# Minibinder Design Against an Actinomycetota NTF2 Family Protein

The target was a nuclear transport factor 2 (NTF2) family protein from Actinomycetota; the sequence used may be a single domain of it. The binder was a 76-residue minibinder built from three helices. Both the structures and the effects on binding described here come from computation, and none of it has been tested at the bench.

Target sequence: MTTSTSTTGTSTTGTSTTGTSTAGDLGRTATVAAIYEAFGRGDVPTILSMLAEDVLWDADWADNWGQREHVDLLAPRRGHAGVSKFFTVVGGFTVHEFRVLDLLESGSQVVAEVVVDLQAPGGGRYRDEELHRWRFGPDGRVVSMRHYVDTAKHLAAGRGEDTTRR

Starting binder sequence: SEEFMRQALETLAQLKDLAEKYLRQVEASGGRNKRATRKFEDALEVYEFLKRVIEEGTLAPQGLRFTQQFVGFLKQ

Modelled complex:
């Protein structure tokens, strides 16, 4: 079914265009899923298109031990330039696995439960279950993202340890 | 592969050229061009990171792709 989506000239911004059968406005959970799908194919421009220009990327922590210890993946980043730099850092890791276990939406935020298995530059490795908190602004773009991780594993892997060994 | 390494080194050279370009803009403005300052700092940071992972032999195909996309972003 094709619905004509008439955007009148008087209110074209954010116009509610209802209407195509499977294509519609993304909800917050679907936006996060789309971000992870774009990450899986290495499509940073698509990721950035879902982020506010002034997005805070681990940049709104009051106190974060991994940031004190200079864990590269937790460095505070701001804006599209900061997020693009974050992904260059990710590119120094080998991503053995990334898998979304669940997406939990409440209010204006989505929390993703994920599994990551990363080989760090310098040879360290960790496998972890993490939470990513995605907070949305009123225009439906992400305004803040935080990685909640096992900092001890990041520090050990940063020293070159294989934390996946028993 | 040799093609992968050629592309990695080409990307490294592009980052170096961009850092030098934006450094010249910073110098021409006496340090007042904040956009050029940010772009210089960004280009330099990613240049040093890419150089390190190339030297360590740890650069993965996804990492090269991300860095190439960053170069494209930085040119804007």
């Amino acid at each position: 079914m094709t619905t004509s989506t008439s955007t009148t000239g008087t209110s074209t911004t954010g116009t509610s265009t209802t209407g195509t059968s499977t294509a519609g406005d993304l909800g917050r959970t679907a936006t996060v899923a789309a971000i992870y799908e774009a990450f899986g194919r290495g499509d940073v421009p698509t990721i950035l298109s879902m982020l506010a220009e002034d997005v805070l990327w681990d940049a709104d922590w009051a106190d974060n031990w991994g940031q004190r210890e200079h864990v590269d993946l937790l460095a505070p980043r701001r804006g599209h330039a900061g997020v693009s730099k974050f992904f260059t850092v990710v590119g120094g890791f080998t991503v053995h696995e990334f898998r979304v276990l669940d997406l939990l939406e409440s209010g204006s935020q989505v929390v993703a439960e994920v599994v990551v298995d990363l080989q760090a530059p310098g040879g360290g490795r960790y496998r972890d279950e993490e939470l990513h908190r995605w907070r949305f602004g009123p225009d439906g773009r992400v305004v803040s993202m935080r990685h909640y991780v096992d900092t001890a594993k990041h520090l050990a892997a940063g020293r070159g340890e294989d934390t996946t060994r028993r | 592969s040799e093609e992968f390494m050629r592309q990695a080194l080409e990307t490294l050279a592009q980052l170096k050229d961009l850092a030098e370009k934006y450094l010249r803009q910073v110098e021409a403005s006496g340090g007042r061009n904040k956009r050029a300052t940010r772009k210089f700092e960004d280009a330099l940071e990613v240049y040093e990171f890419l150089k390190r992972v190339i030297e360590e032999g740890t650069l993965a195909p996804q990492g090269l792709r991300f860095t190439q996309q960053f170069v494209g972003f930085l040119k804007q």

The site on the target combined two kinds of surface. One was largely nonpolar: V44, P45 and L48, together with F87, T88, V89 and the glycines G91 and G92. The other was a helical stretch, H80, A81, S84 and K85, with charge supplied by K85 and nearby R77. E53 added a negative charge in a loop.

The starting binder met this site with helices 2 and 3. On helix 2, D42 and E45 formed salt bridges with target K85, E45 also paired with target R77, and F49 lay against T88, V89 and G92. On helix 3, F66 sat among F39, G42, V44, F87 and G91, F70 met S84, K85 and T88, and F73 met H80 and A81. The side chain of Q69 hydrogen-bonded to the target backbone at G42 and V44. Helix 1 made no listed contact with the target.

Each step below was compared with the parent, meaning the best design up to that point.

## 1. V53L

V53, on helix 2 of the binder, was changed to leucine. Predicted binding was improved, and L53 was carried into the new parent. The valine had made only slight contact with target G92 and P121, whereas the leucine rested firmly against both. The likely reason is size: leucine offers more nonpolar surface. The gain came even though the binder's Q62 lost its hydrogen bond to the backbone of target F39.

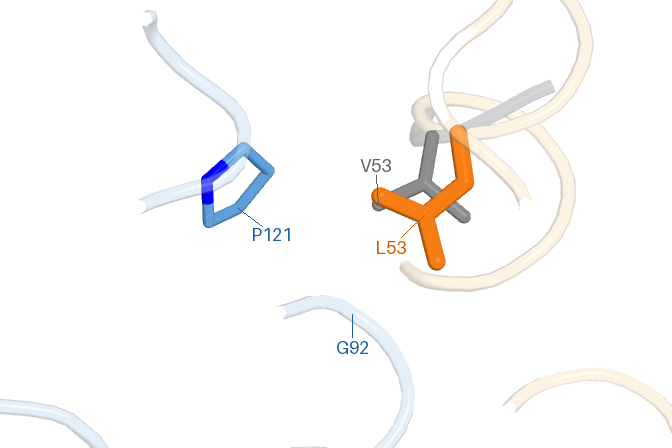
Close-up of V53L with target residues G92 and P121; the old side chain is gray, the new one orange and the target's residues blue. Here and below, any dashes link polar atoms that lie close in one sampled model; the discussion ignores those that don't recur across predictions.

## 2. L23Q and F66Y

Two mutations were made together: L23Q on helix 1 and F66Y on helix 3. The double mutant is expected to be a stronger binder than its parent, and both changes were kept. Position 23 had no steady contact with the target before or after. Y66 stayed against target G42, V44, F87 and G91 but gave up F39. Tyrosine keeps the aromatic ring of phenylalanine, which probably explains why most of the contacts survived. The source of the gain is less clear, since the two mutations were not separated.

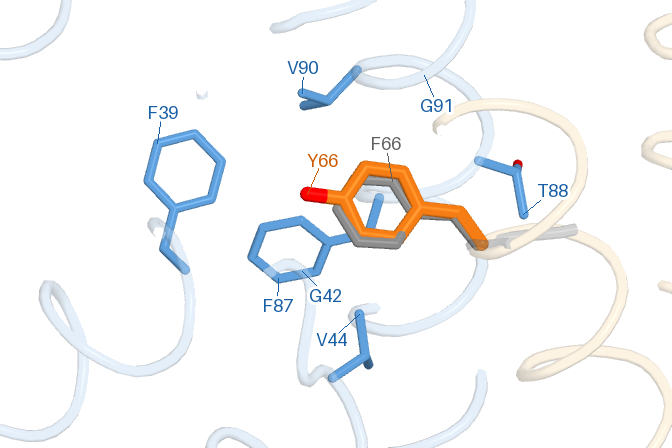
Close-up of F66Y with target residues F39, G42, V44, F87, T88, V90 and G91.

## 3. F49W and Y66Q

Here F49 on helix 2 became tryptophan and Y66 on helix 3 became glutamine. Predicted binding was greatly reduced, so the parent was retained. In the parent, F49 had touched target T88, V89 and G92, while Y66 had covered G42, V44, F87 and G91. With both altered, the model no longer placed the binder reliably, so there were no new contacts to read. One possible cause is the bulk of tryptophan, another the loss of the ring at 66; the step cannot tell them apart.

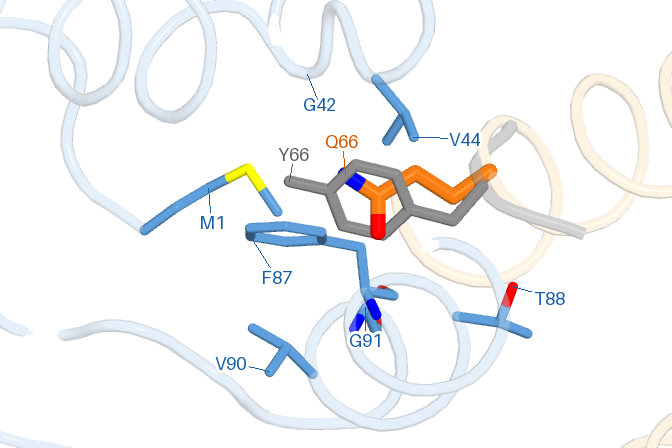
Close-up of Y66Q with target residues M1, G42, V44, F87, T88, V90 and G91.

## 4. F4H, K21A and L53A

This step combined F4H and K21A, both on helix 1, with L53A on helix 2. The triple mutant is expected to be a weaker binder, and none of the changes was adopted. Positions 4 and 21 had no steady contact with the target in either design. A53, by contrast, lost the contacts of L53 with target G92 and P121. Nearby, the binder's V46 came away from T88 and F49 from G92. The short alanine side chain at 53 is the most plausible reason, though the mutations were not tested apart here.

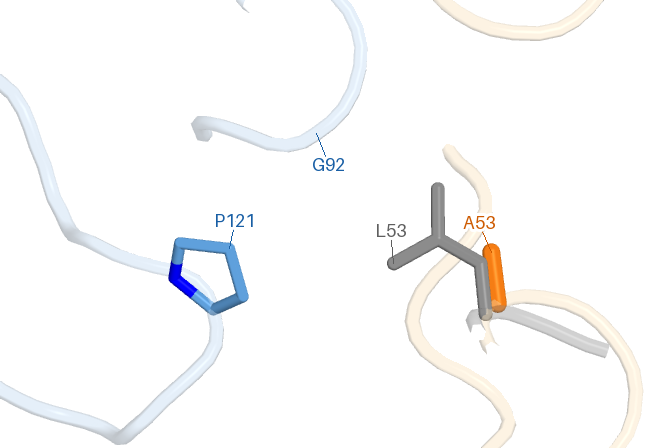
Close-up of L53A with target residues G92 and P121.

## 5. E45I and R65N

E45 on helix 2 was replaced by isoleucine, and R65 on helix 3 by asparagine. Predicted binding fell sharply, and the parent stayed in place. E45 had formed salt bridges with target R77 and K85, while R65 had only brushed G42. The double mutant had no dependable modeled placement. Isoleucine carries no charge to answer the two basic target residues, which may be why the design suffered, although R65N could have contributed.

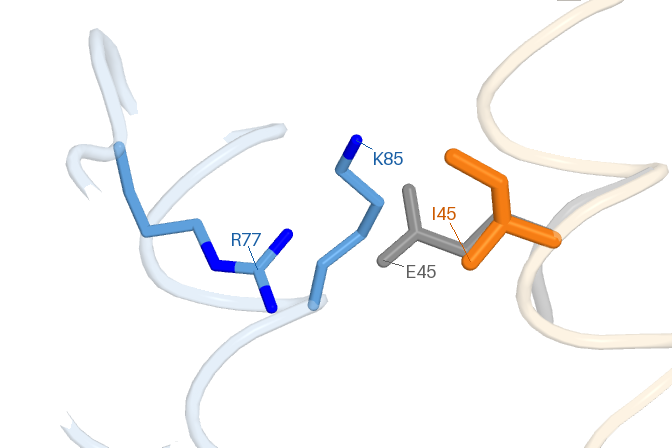
Close-up of E45I, laid onto the earlier design's pose, with target residues R77 and K85.

## 6. F49L and F70N

The mutations were F49L on helix 2 and F70N on helix 3. The result is expected to be a much weaker binder, so the parent did not change. F49 had lain against target T88, V89 and G92, and F70 against S84, K85 and T88. Once again the model gave no trustworthy arrangement of the two proteins. Both positions lost an aromatic ring, and asparagine is also polar, so a loss of nonpolar contact is the likely problem. How the blame divides is unknown.

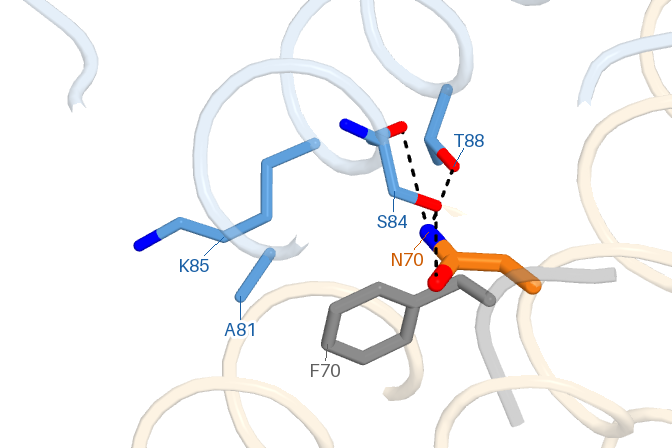
Close-up of F70N with target residues A81, S84, K85 and T88.

## 7. T58A and Y66S

T58, in the loop before helix 3, became alanine, and Y66 on helix 3 became serine. Predicted binding was greatly improved, and A58 and S66 joined the parent. This came despite a loss of local contact: S66 kept only F87, and A58 lost a faint touch on P121.

The binder as a whole had moved on the target. Its R38 now formed a salt bridge with target E53, while D42 exchanged its salt bridge with K85 for contact with A81, and E45 no longer paired with R77. The new pairing of opposite charges at R38 and E53 may account for part of the gain. Which mutation prompted the move was not resolved.

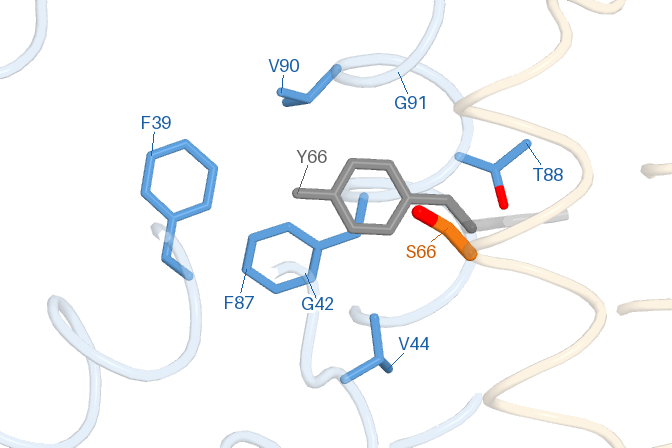
Close-up of Y66S with target residues F39, G42, V44, F87, T88, V90 and G91.

## 8. S66Y

A single mutation returned tyrosine to position 66 on helix 3, with A58 still present. It is expected to be a much weaker binder, and S66 stayed in the parent. Y66 regained target G42, V44 and G91 alongside F87, yet the binder slid back to its earlier placement. R38 lost E53, while D42 and E45 recovered their respective salt bridges with K85 and R77. The broader local contact evidently did not make up for the change in placement.

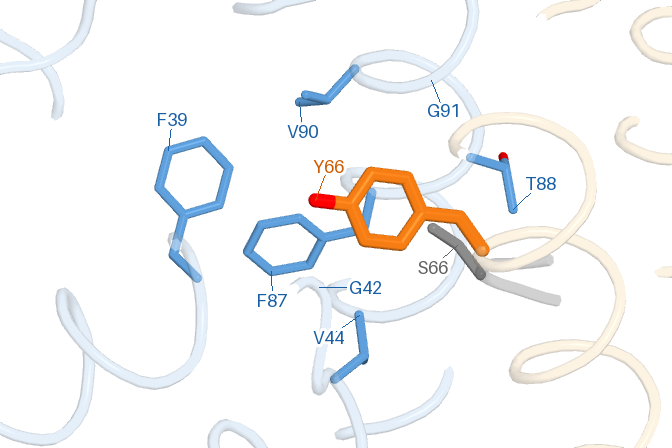
Close-up of S66Y with target residues F39, G42, V44, F87, T88, V90 and G91.

## 9. R38F, F49V and T67N

Three mutations were combined: R38F and F49V on helix 2, and T67N on helix 3. Predicted binding dropped by a wide margin, leaving the parent as it was. R38 had paired with target E53, F49 had rested on K85 and T88, and T67 had hydrogen-bonded to T88. No convincing placement was modeled for the mutant. Phenylalanine cannot replace the positive charge facing E53, a probable part of the loss, but the three effects remain entangled.

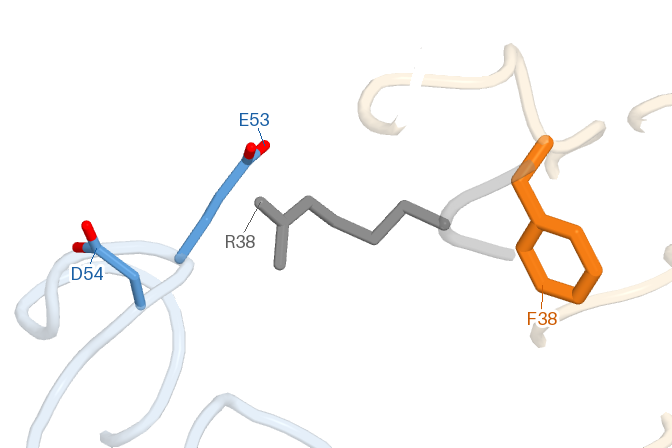
Close-up of R38F, laid onto the earlier design's pose, with target residues E53 and D54.

## 10. F4H

F4 on helix 1 was changed to histidine, this time alone. Predicted binding was essentially unchanged, and the parent kept F4. Neither side chain had steady contact with the target, which fits the flat result. It also suggests that F4H was not the main cause of the loss in Step 4, although the parent there was different.

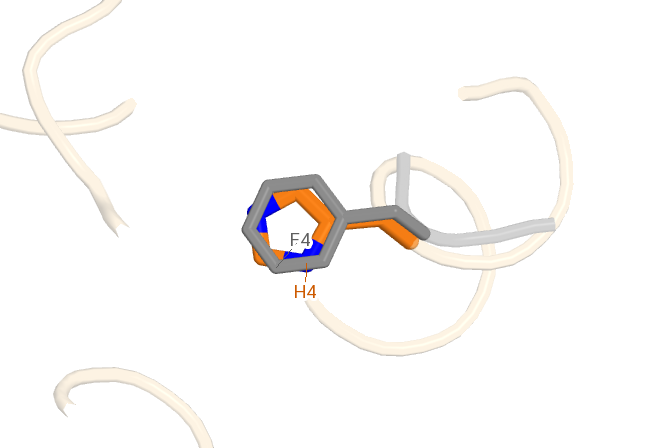
Close-up of F4H, with no target residue close enough to be drawn.

## 11. L53R, G63T and S66D

L53R on helix 2 was joined by G63T and S66D on helix 3. The triple mutant is expected to be a far weaker binder, and the parent was kept. In the parent, L53 lightly touched target T88, G63 came near T88 and G91, and S66 met F87. The mutant had no reliable modeled placement. Two new charges beside a mainly uncharged surface are a plausible cause, but no single mutation can be held responsible.

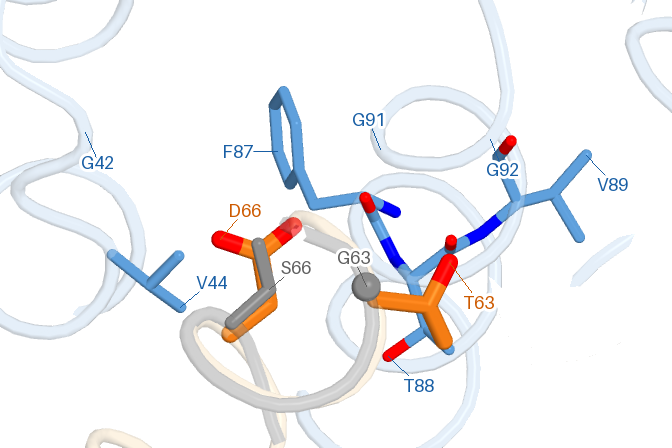
Close-up of S66D and G63T, laid onto the earlier design's pose, with target residues G42, V44, F87, T88, V89, G91 and G92.

## 12. L44K and S66Y

L44K on helix 2 was paired with S66Y on helix 3. Predicted binding was strongly reduced, so neither mutation was carried forward. Position 44 had no steady target contact as leucine or as lysine. Y66 again reached G42, V44, F87 and G91, and the binder again reverted to the earlier placement, without the R38 to E53 salt bridge. Because S66Y alone had done the same in Step 8, it probably accounts for much of this loss.

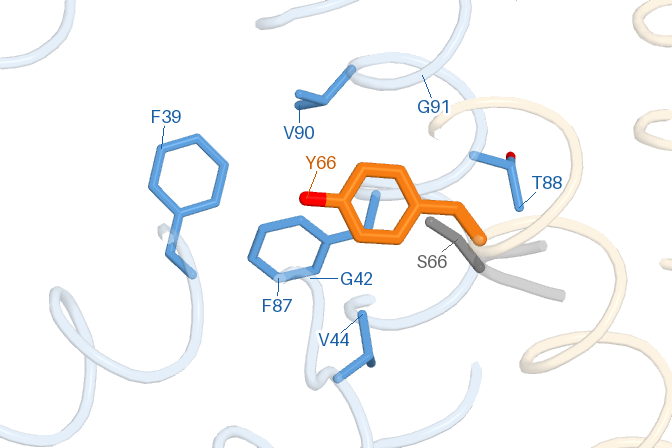
Close-up of S66Y with target residues F39, G42, V44, F87, T88, V90 and G91.

## 13. E45I and F73D

E45 on helix 2 became isoleucine, and F73 on helix 3 became aspartate. The pair is expected to bind much more weakly, and the parent was unchanged. E45 had formed a salt bridge with target K85 and also touched A81, while F73 had sat against P45, L48 and H80. The model could not place the mutant with confidence. One mutation removed a useful charge and the other put a charge where an aromatic ring had met nonpolar residues; either could have done the damage.

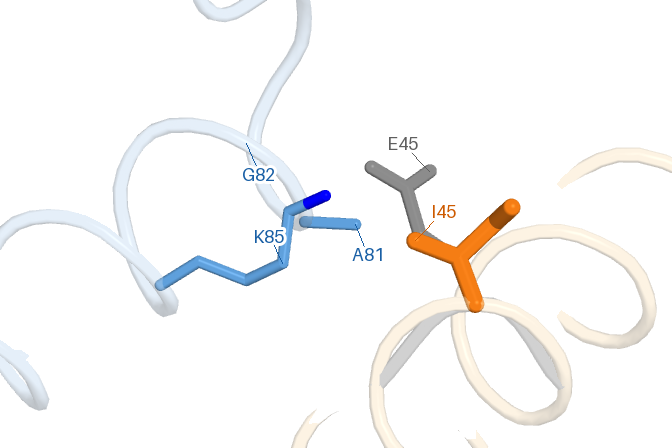
Close-up of E45I, laid onto the earlier design's pose, with target residues A81, G82 and K85.

## 14. R52E, A58T and S66Y

This step combined R52E on helix 2, A58T in the loop and S66Y on helix 3. Predicted binding was improved, and all three mutations entered the parent. Y66 once more met target G42, V44, F87 and G91, but this time the binder held its newer placement, with R38 still paired to E53.

The resulting design differed from the one in Step 2 only by R52E, yet it is predicted to bind far better. That points to R52E as important when T58 and Y66 are present. Neither residue 52 nor residue 58 had steady contact with the target, so the contacts do not show why.

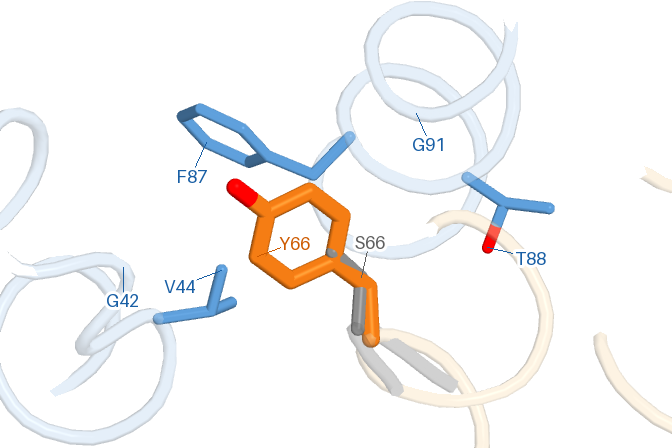
Close-up of S66Y with target residues G42, V44, F87, T88 and G91.

## 15. F70L

F70 on helix 3 was changed to leucine, with nothing else altered. Predicted binding was greatly reduced, and F70 was retained. The phenylalanine had lain against target L48, H80, A81 and S84, whereas the leucine kept only S84. The smaller, nonaromatic side chain probably could not cover the same surface. As the only change, F70L can be assigned the loss directly.

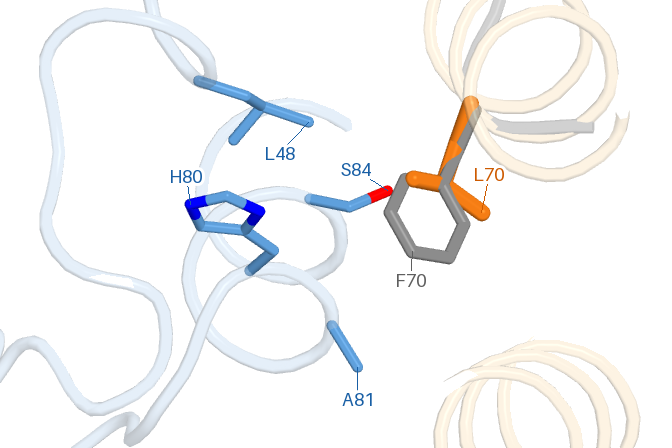
Close-up of F70L with target residues L48, H80, A81 and S84.

## The final design

The best design overall was the one from Step 14. Relative to the start it carries L23Q, R52E, V53L and F66Y, with T58 restored, and it is expected to be a far stronger binder than the starting design.

Final binder sequence: SEEFMRQALETLAQLKDLAEKYQRQVEASGGRNKRATRKFEDALEVYEFLKELIEEGTLAPQGLRYTQQFVGFLKQ

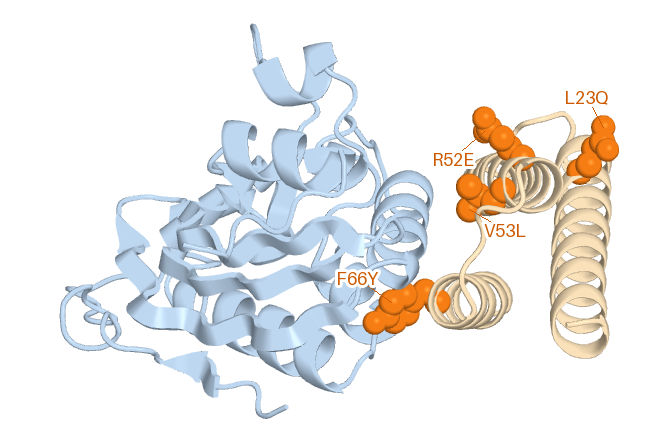
The whole final complex, with the target pale blue, the binder pale orange and the side chains that differ from the start shown as orange spheres.

## What this target wants from a binder

The predictions favor large aromatic side chains on helix 3. The clearest case is F70, which covers target L48, H80, A81 and S84; leucine alone was costly there. F73, against P45, L48 and H80, appears to need similar nonpolar character, though aspartate was tried only alongside E45I. On helix 2, F49 meets K85, T88 and V89. Tryptophan, leucine and valine all accompanied large losses, but always with other mutations.

Charges should match the target's own. A positive residue at 38 suits target E53, and a negative one at 45 suits K85. Both replacements removed the charge and coincided with large losses, again in combinations. The salt bridge from D42 to K85 seems dispensable, since the better placement did without it.

Position 66 depends on its surroundings. Tyrosine suits G42, V44, F87 and G91 in the final design, but the same residue fared badly with R52 and A58, where serine did better. Residue 52 shows that a position without target contact can still matter.

At 53, leucine was favored over valine in the original placement, while alanine and arginine appeared only in weaker combinations. Q69, which hydrogen-bonds to the backbone of G42 and V44, and T67, which hydrogen-bonds to T88, look worth keeping, although Q69 was never varied and T67 only in a group. The predictions therefore advise against shrinking the aromatic residues, dropping the matched charges, or judging a mutation by its local contacts alone.